Side-chain swaps in a nanobody against a polymerase nucleotidyl transferase domain protein

The target is a polymerase nucleotidyl transferase domain-containing protein from the FCB group.

Target sequence: MGISDQTIEKLRKFCKSCGINTMYLFGSYARNEADSASDLDLLVVFDDNLQLSYLDVLKLKEELEKLTGTRIDLLEEKAIRNPLRRKRILEERVLLYAS

Starting nanobody, numbered sequentially along the chain: EVQLVESGGGLVQPGGSLRLSCAASGFFFDLFPMSWVRQAPGKGLEWVSYINRNGDTTNYADSVKGRFTISRDNSKNTLYLQMNSLRAEDTASYYCARQSKTSPRNNVWGQGTLVTVSS

In silico complex, binder last:
Amino acid sequence: MGISDQTIEKLRKFCKSCGINTMYLFGSYARNEADSASDLDLLVVFDDNLQLSYLDVLKLKEELEKLTGTRIDLLEEKAIRNPLRRKRILEERVLLYAS
Amino acid sequence: EVQLVESGGGLVQPGGSLRLSCAASGFFFDLFPMSWVRQAPGKGLEWVSYINRNGDTTNYADSVKGRFTISRDNSKNTLYLQMNSLRAEDTASYYCARQSKTSPRNNVWGQGTLVTVSS
């Protein structure tokens, strides 16, 4: 199960509206292994001009869930601490948006 | 669609005052720092003022310090520039800007509002 073109277009507009410079898909959707219970796993890089709080990111996650109708796992690239997890994500990620 | 629309410009005498407004739409205004820039006829862009997302940090060009005040109302998605003690050299088109530090292609400007200071 993959991500629809309509959903991709919604995500791209969202990136422009909140200062996300880069968005990738990762996890089961990127591997084309997602089912109806799968989270949509998104990896993002925000513009350096923004200094977002944890609550700001949570608000953006909630807006993404409204937009897509799907549970979102929203991960900032700078927040990945585990090197094995980082390697796995970098290997499977699929670019959705770059400014 | 991300939009910025400036208003409030006009003809004013030296020493007078104007208040410019900038209506923002299509983005989460309260996440972004904002700026005013201006362009005098036949000249390049000149940065005027900066305000951070919550309004508690502001900066001004030396040429306007003490005369201009930037402010914002996040509940109305609106940026303001109060211009007092206007001088002929303040004559310019004034632009509201959402600037990107990492990608100039992501800069967003309005169409501008013309301020003419003349007796």
């Amino acid at each position: 199960m993959g991500i629809s073109d309509q959903t991709i277009e919604k995500l791209r507009k969202f990136c422009k509206s909140c200062g996300i410079n880069t968005m990738y898909l990762f996890g089961s959707y990127a591997r084309n292994e997602a089912d109806s219970a799968s989270d949509l796993d998104l990896l993002v890089v925000f513009d350096d001009n923004l200094q977002l709080s944890y609550l700001d990111v949570l608000k953006l996650k909630e807006e993404l869930e409204k937009l897509t109708g799907t549970r979102i796992d929203l991960l900032e690239e700078k927040a990945i601490r585990n090197p094995l997890r980082r390697k796995r994500i970098l290997e499977e990620r699929v670019l959705l948006y770059a400014s | 669609e991300v939009q910025l629309v400036e208003s409030g410009g006009g003809l004013v005498q030296p020493g007078g005052s104007l208040r410019l407004s900038c209506a923002a739409s299509g983005f989460f205004f309260d996440l972004f720092p904002m700026s005013w820039v201006r362009q005098a006829p036949g000249k390049g862009l000149e940065w005027v003022s900066y305000i951070n997302r919550n309004g508690d940090t502001t900066n001004y060009a030396d040429s306007v310090k003490g005369r201009f005040t930037i402010s914002r109302d996040n509940s109305k998605n609106t940026l303001y520039l109060q211009m007092n003690s206007l001088r002929a050299e303040d004559t310019a088109s004034y632009y509201c800007a959402r600037q990107s530090k990492t990608s100039p292609r992501n800069n967003v400007w309005g169409q501008g509002t013309l301020v003419t200071v003349s007796s």

Every structure and outcome here reflects a computer prediction of the interface, and none comes from an experiment.

1. Problem: How does p.Asn106His, in the binder's CDR3, compare with the starting sequence? Solution: The calculation disfavors it. Asn106 hydrogen-bonds to target Asn21, whereas the variant cannot be placed reliably. A histidine ring may fail to reproduce the amide's bonding geometry. The start remains the parent sequence, which changes only when a trial improves on it.

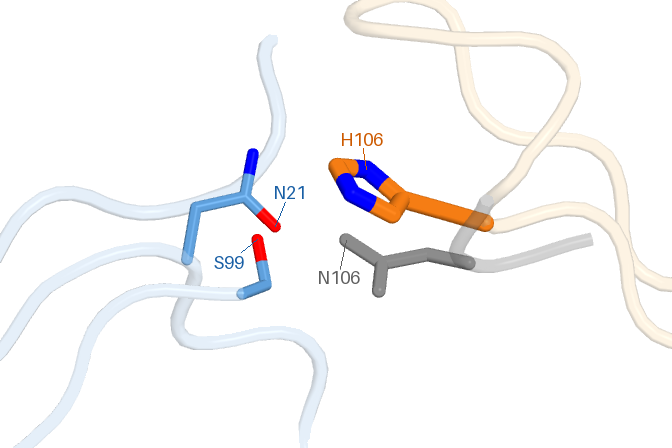
Close-up of p.Asn106His, with the old side chain gray, the new one orange, and target Asn21 and Ser99 blue. Only one of the repeated predictions is pictured each time, with dashes for its possible hydrogen bonds; the discussion ignores those that don't recur across predictions.

2. Problem: What does p.Arg98Ile do in CDR3? Solution: It is predicted to be very harmful. Arg98 hydrogen-bonds to the backbone of target Lys16, and no dependable complex emerges with isoleucine. The short hydrocarbon side chain probably suffers from lacking arginine's reach and donor groups.

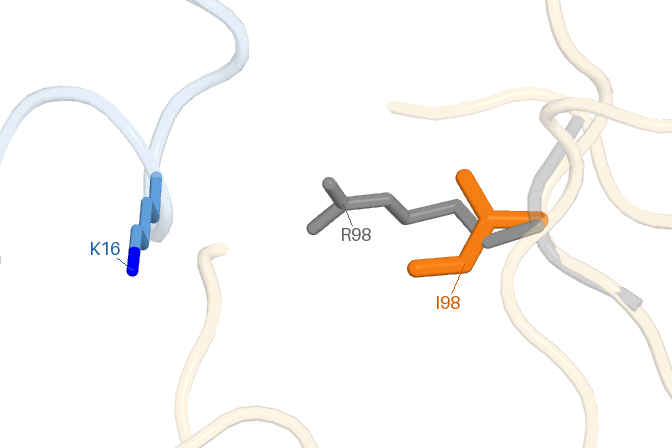
The p.Arg98Ile variant laid onto the parent's pose, near target Lys16.

3. Problem: What follows from lengthening a CDR1 acid with p.Asp30Glu? Solution: A weaker binder is expected. Asp30 only grazes target Lys59, and the variant's placement is uncertain. So marginal a contact does not explain the loss.

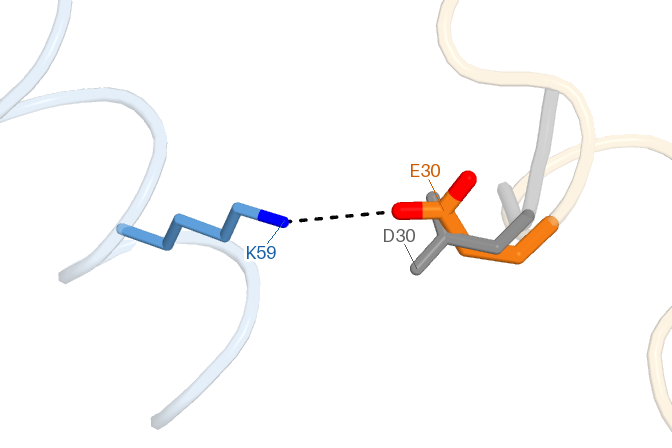
The p.Asp30Glu swap beside target Lys59.

4. Problem: How does p.Phe28Trp fare in CDR1? Solution: It is disfavored by the calculation. Phe28 nestles against Phe14, Cys18, Leu60 and Glu63 on the target's helices, while its backbone bonds to that of target Ser17. Tryptophan yields no trustworthy arrangement, perhaps because its larger ring fits this mostly nonpolar patch poorly.

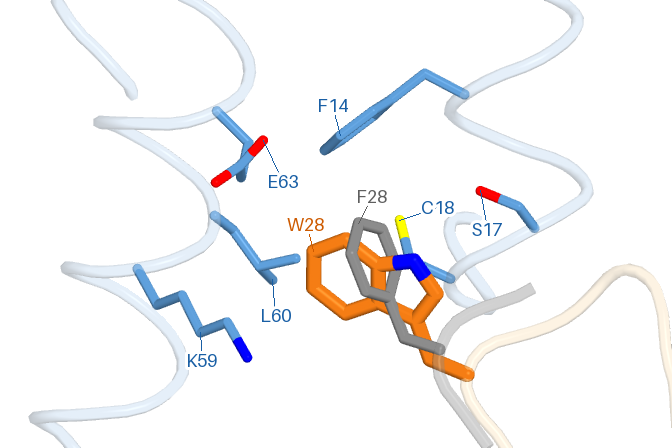
The p.Phe28Trp swap among target Phe14, Ser17, Cys18, Leu60 and Glu63.

5. Problem: What is the effect of p.Thr102Ile in CDR3? Solution: It is predicted to be harmful. Thr102 hydrogen-bonds to target Asn21 and Asp47 and rests against Asp48, while the variant's binding mode is unresolved. Isoleucine keeps the branching but lacks the hydroxyl, suggesting that this site needs a polar group.

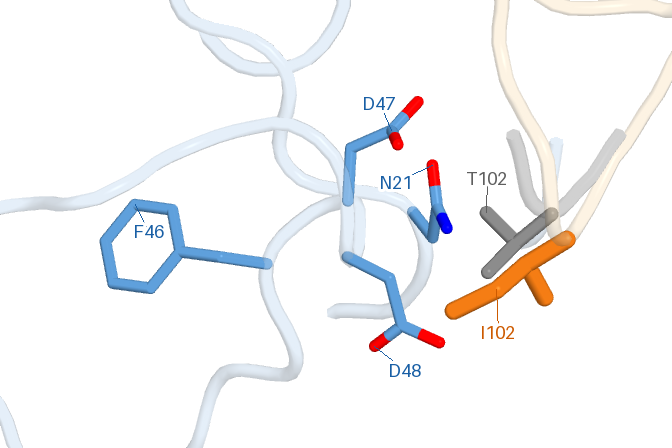
The p.Thr102Ile swap with target Asn21, Asp47 and Asp48.

6. Problem: What comes of adding a hydroxyl in CDR1 with p.Phe27Tyr? Solution: The variant is expected to bind more weakly. Phe27 lies against target Ser17, but tyrosine gives no reliable geometry to compare, leaving the cause unclear.

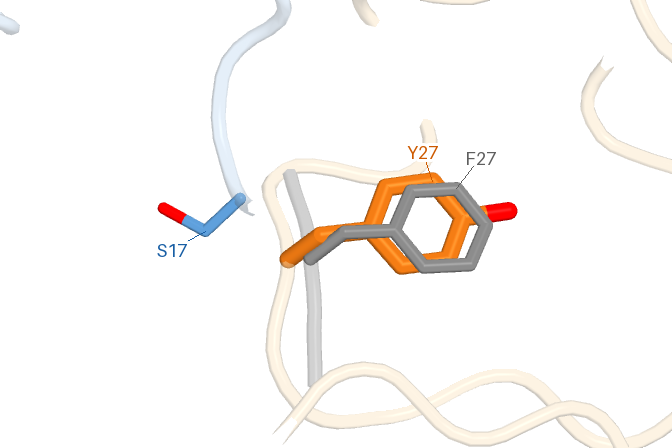
The p.Phe27Tyr swap beside target Ser17.

7. Problem: How does p.Lys101Arg, which keeps a CDR3 charge, compare? Solution: The calculation disfavors it. Lys101 bonds through its backbone to target Asp47 and leans on Asn49. The variant has no clear placement, possibly because arginine's broad tip sits awkwardly against this target loop.

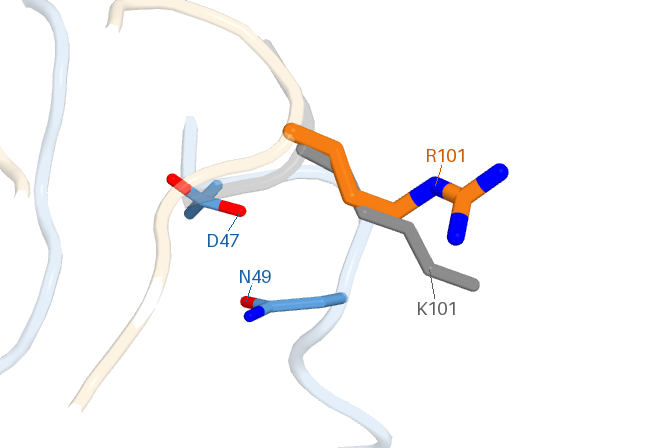
The p.Lys101Arg swap with target Asp47 and Asn49.

8. Problem: What happens with p.Thr102Arg in CDR3? Solution: It is predicted to be harmless but no improvement, so the parent sequence stays. Threonine's hydrogen bonds to target Asn21 and Asp47 give way to packing against Asn21 and a salt bridge with Asp48. The new charge pair plausibly offsets the lost bonds.

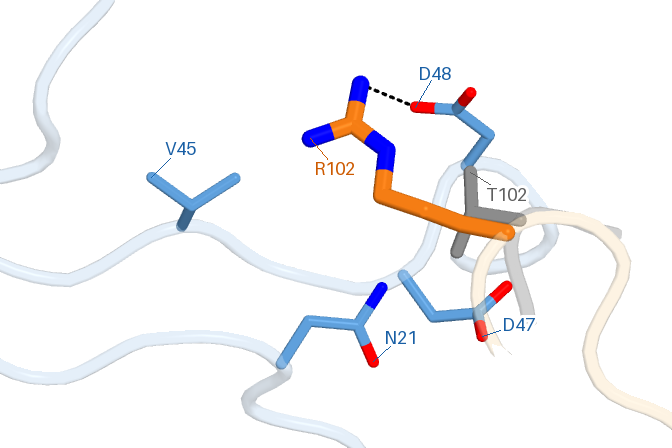
The p.Thr102Arg swap with target Asn21, Asp47 and Asp48.

9. Problem: How does CDR1 respond to p.Pro33Tyr? Solution: A much weaker binder is expected. Pro33 sits against target Asn49, and the variant finds no convincing fit. Tyrosine may crowd the target loop, and removing proline may also loosen CDR1.

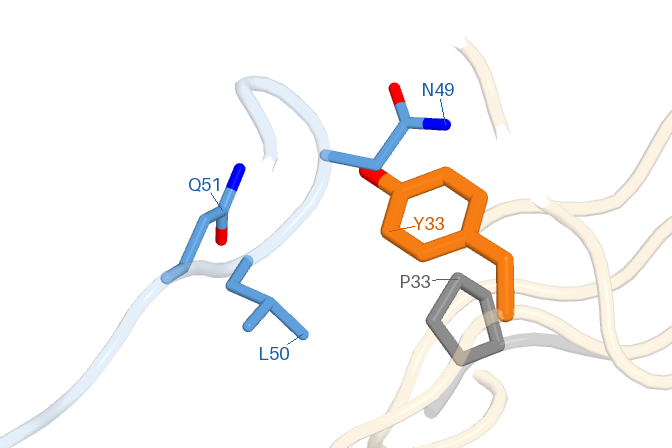
The p.Pro33Tyr swap near target Asn49, Leu50 and Gln51.

10. Problem: What does p.Asn54Tyr do in CDR2? Solution: The calculation favors it, and Tyr54 joins the parent sequence. Neither asparagine nor tyrosine touches the target consistently, so the contacts do not explain the gain.

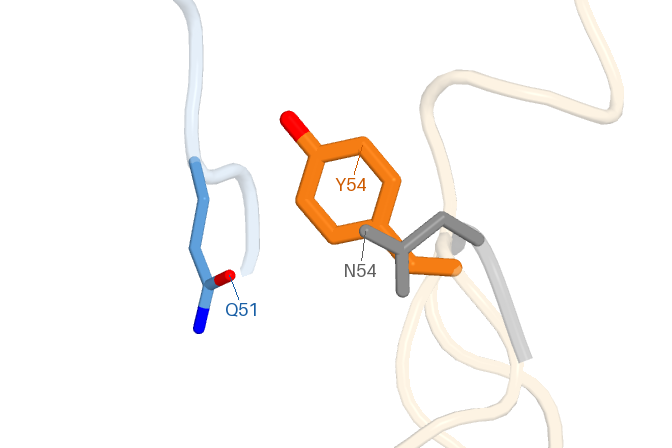
The p.Asn54Tyr swap with target Gln51.

11. Problem: How does p.Phe28Ile in CDR1 compare with the new parent sequence? Solution: It is strongly disfavored by the calculation. Phe28 contacts target Phe14, Ser17, Cys18, Leu60 and Glu63, whereas the variant cannot be positioned with confidence. Together with the tryptophan result, this suggests that the patch needs phenylalanine's size and shape as well as its hydrophobicity.

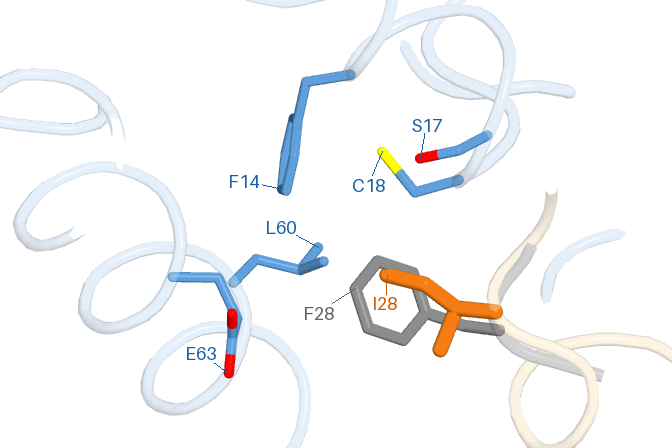
The p.Phe28Ile swap among target Phe14, Ser17, Cys18, Leu60 and Glu63.

12. Problem: What results from p.Phe27Leu + p.Ser100Phe, spanning CDR1 and CDR3? Solution: The pair is predicted to be very harmful. Position 27 trades packing against target Ser17 for a brush with Glu63. Position 100 loses its hydrogen bond to target Asp47 and instead presses against Gly19, Asp47 and Leu50. New hydrogen bonds appear elsewhere, but binder Phe28 loses its backbone bond to target Ser17, and binder Leu31 and Lys101 lose packing against target Leu60 and Asn49, respectively. The interface seems to shift, though neither swap can be blamed alone.

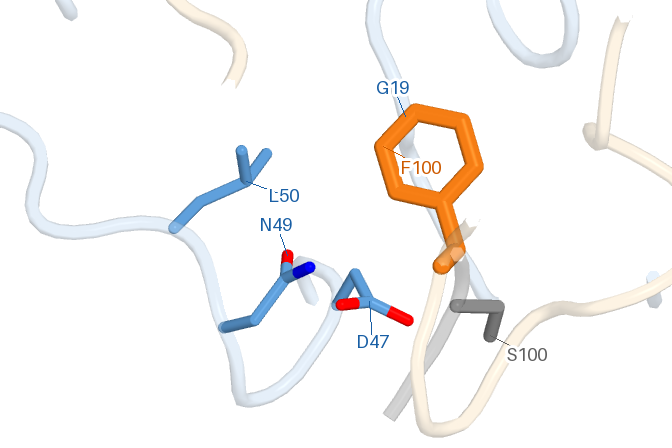
The p.Ser100Phe swap with target Gly19, Asp47, Asn49 and Leu50.

13. Problem: What is the effect of p.Arg98Lys in CDR3? Solution: Binding is expected to be far weaker. Arginine bonds to the backbone of target Lys16, while lysine, like isoleucine, leaves the complex ill defined. Positive charge appears insufficient, pointing to a need for arginine's guanidinium group.

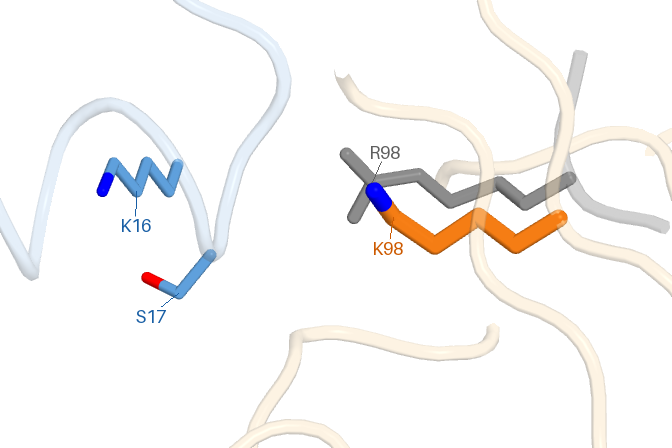
The p.Arg98Lys swap near target Lys16 and Ser17.

14. Problem: How does p.Thr102Asn fare in CDR3? Solution: It is predicted to be helpful and is carried forward. Asn102 keeps hydrogen bonds to target Asn21 and the Asp48 backbone, adds one to the Asp48 side chain, and now engages Asp47 through its own backbone. Binder Ser103 also gains a bond to target Ser99. An amide, able to donate and accept at separate atoms, may bridge this polar cluster better than a hydroxyl.

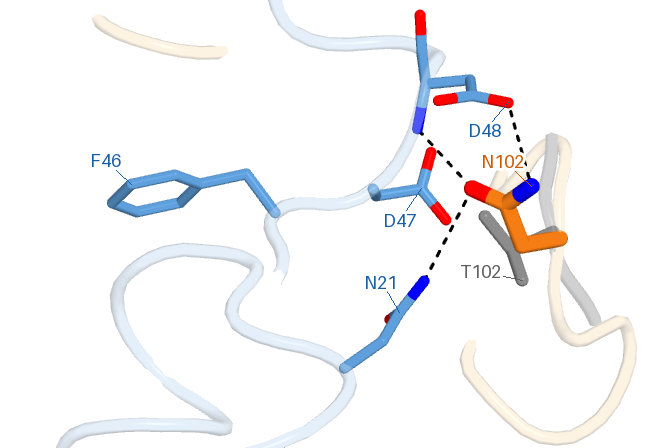
The p.Thr102Asn swap with target Asn21, Asp47 and Asp48.

15. Problem: What follows from p.Gly26Glu + p.Gln99Leu, in CDR1 and CDR3? Solution: A stronger binder is expected, and both swaps enter the parent sequence. Position 26 still just skims target Ser17, and position 99 keeps its backbone bond to target Asn49. Binder Val2 gains contact with target Lys16, while the bonds from the binder's Asn102 backbone to target Asp47 and from binder Ser103 to target Ser99 disappear. These changes do not clearly explain the gain or assign it to either swap.

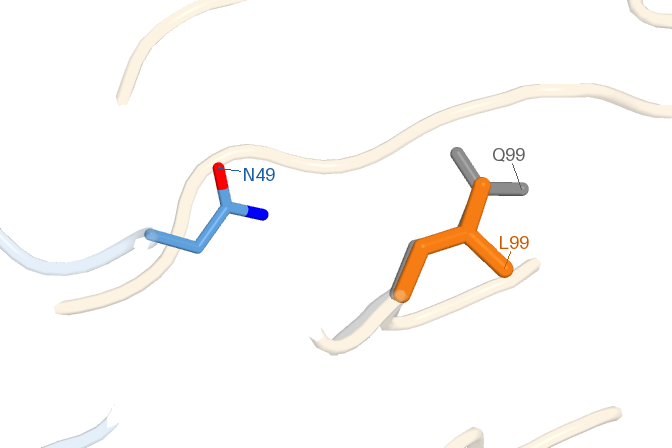
The p.Gln99Leu swap beside target Asn49.

16. Problem: What does p.Leu99Ser do in CDR3? Solution: The calculation disfavors it, so Leu99 stays. The backbone bond to target Asn49 persists. Both bonds lost in trial 15 return and binder Asn106 gains one to target Tyr97, although binder Asn102 loses packing against target Asp47. Extra hydrogen bonds thus guarantee nothing, and leucine may instead help by supporting the loop's shape.

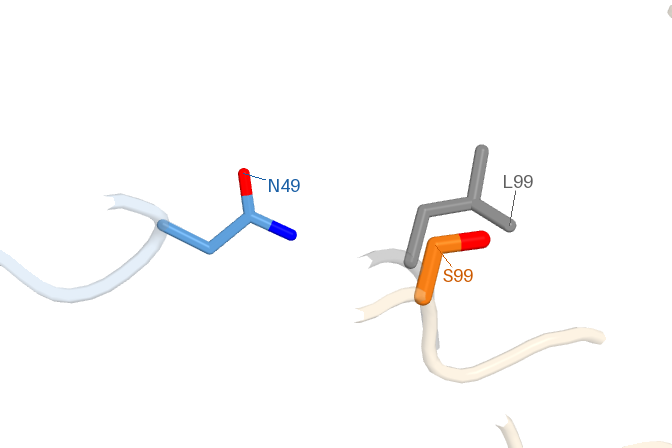
The p.Leu99Ser swap beside target Asn49.

17. Problem: How does p.Pro33Leu + p.Ser100Thr, in CDR1 and CDR3, compare? Solution: It is predicted to be very harmful. Leu33 scarcely meets target Asn49, where proline packs, and the hydrogen bond from position 100 moves from target Asp47 to Asp48. Despite some new contacts elsewhere, binder Phe28 loses its packing against target Phe14 and its backbone bond to Ser17. Added bulk may displace the binder, but the two swaps' effects cannot be separated.

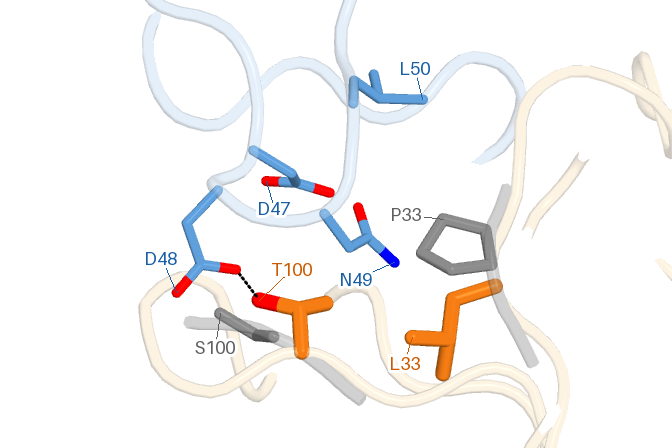
The p.Pro33Leu + p.Ser100Thr swaps with target Asp47, Asp48, Asn49 and Leu50.

18. Problem: What happens with p.Leu31Glu in CDR1? Solution: The calculation strongly disfavors it. Leu31 rests against target Leu52, Asp56 and Leu60, whereas the variant has no reliable placement. Glutamate would probably put a negative charge between nonpolar side chains and next to another acid.

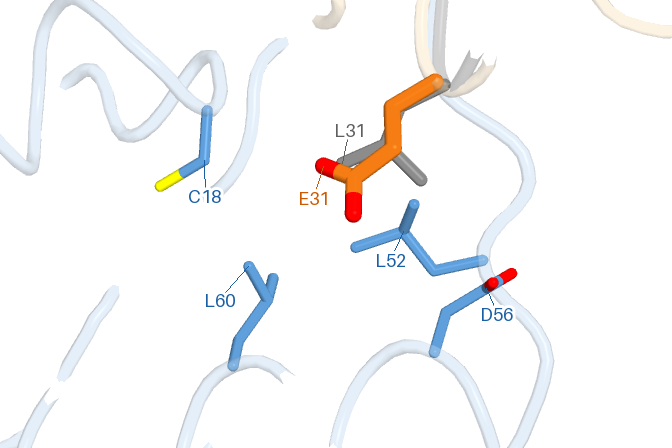
The p.Leu31Glu variant laid onto the parent's pose, near target Cys18, Leu52, Asp56 and Leu60.

The best design carries p.Gly26Glu + p.Asn54Tyr + p.Gln99Leu + p.Thr102Asn. The calculation favors it by a wide margin over the start, and its interface is predicted with confidence.

Final sequence: EVQLVESGGGLVQPGGSLRLSCAASEFFFDLFPMSWVRQAPGKGLEWVSYINRYGDTTNYADSVKGRFTISRDNSKNTLYLQMNSLRAEDTASYYCARLSKNSPRNNVWGQGTLVTVSS

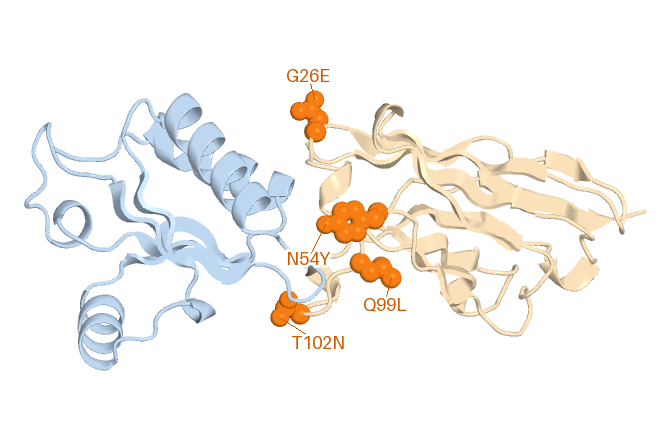
The whole final complex, with the target pale blue, the binder pale orange and side chains that differ from the start as orange spheres.

Against this target, the predictions favor a nonpolar CDR1 face. Binder Phe28 covers the helical patch around target Phe14, Cys18 and Leu60, and binder Leu31 meets target Leu52 and Leu60, flanked by the binder's Phe27, Phe32 and compact Pro33. In CDR2, Arg53 pairs with target Asp56, though neither it nor Phe32 is tested by a swap.

In CDR3, they favor well-placed hydrogen bonds: Arg98 to the backbone of target Lys16, a small Ser100 and the Lys101 backbone to target Asp47, and Asn106 to target Asn21. Binder position 102 prefers a polar side chain facing target Asn21 and Asp48, with asparagine the best of those tried. Binder Tyr54 and the Glu26 and Leu99 pair are also favored, without making clear new contacts of their own.

The predictions argue against resizing binder Phe28, charging position 31, replacing Arg98, making position 102 nonpolar, or adding bulk at 33 and possibly 100. Even conservative swaps at binder positions 27, 30, 101 and 106 are disfavored.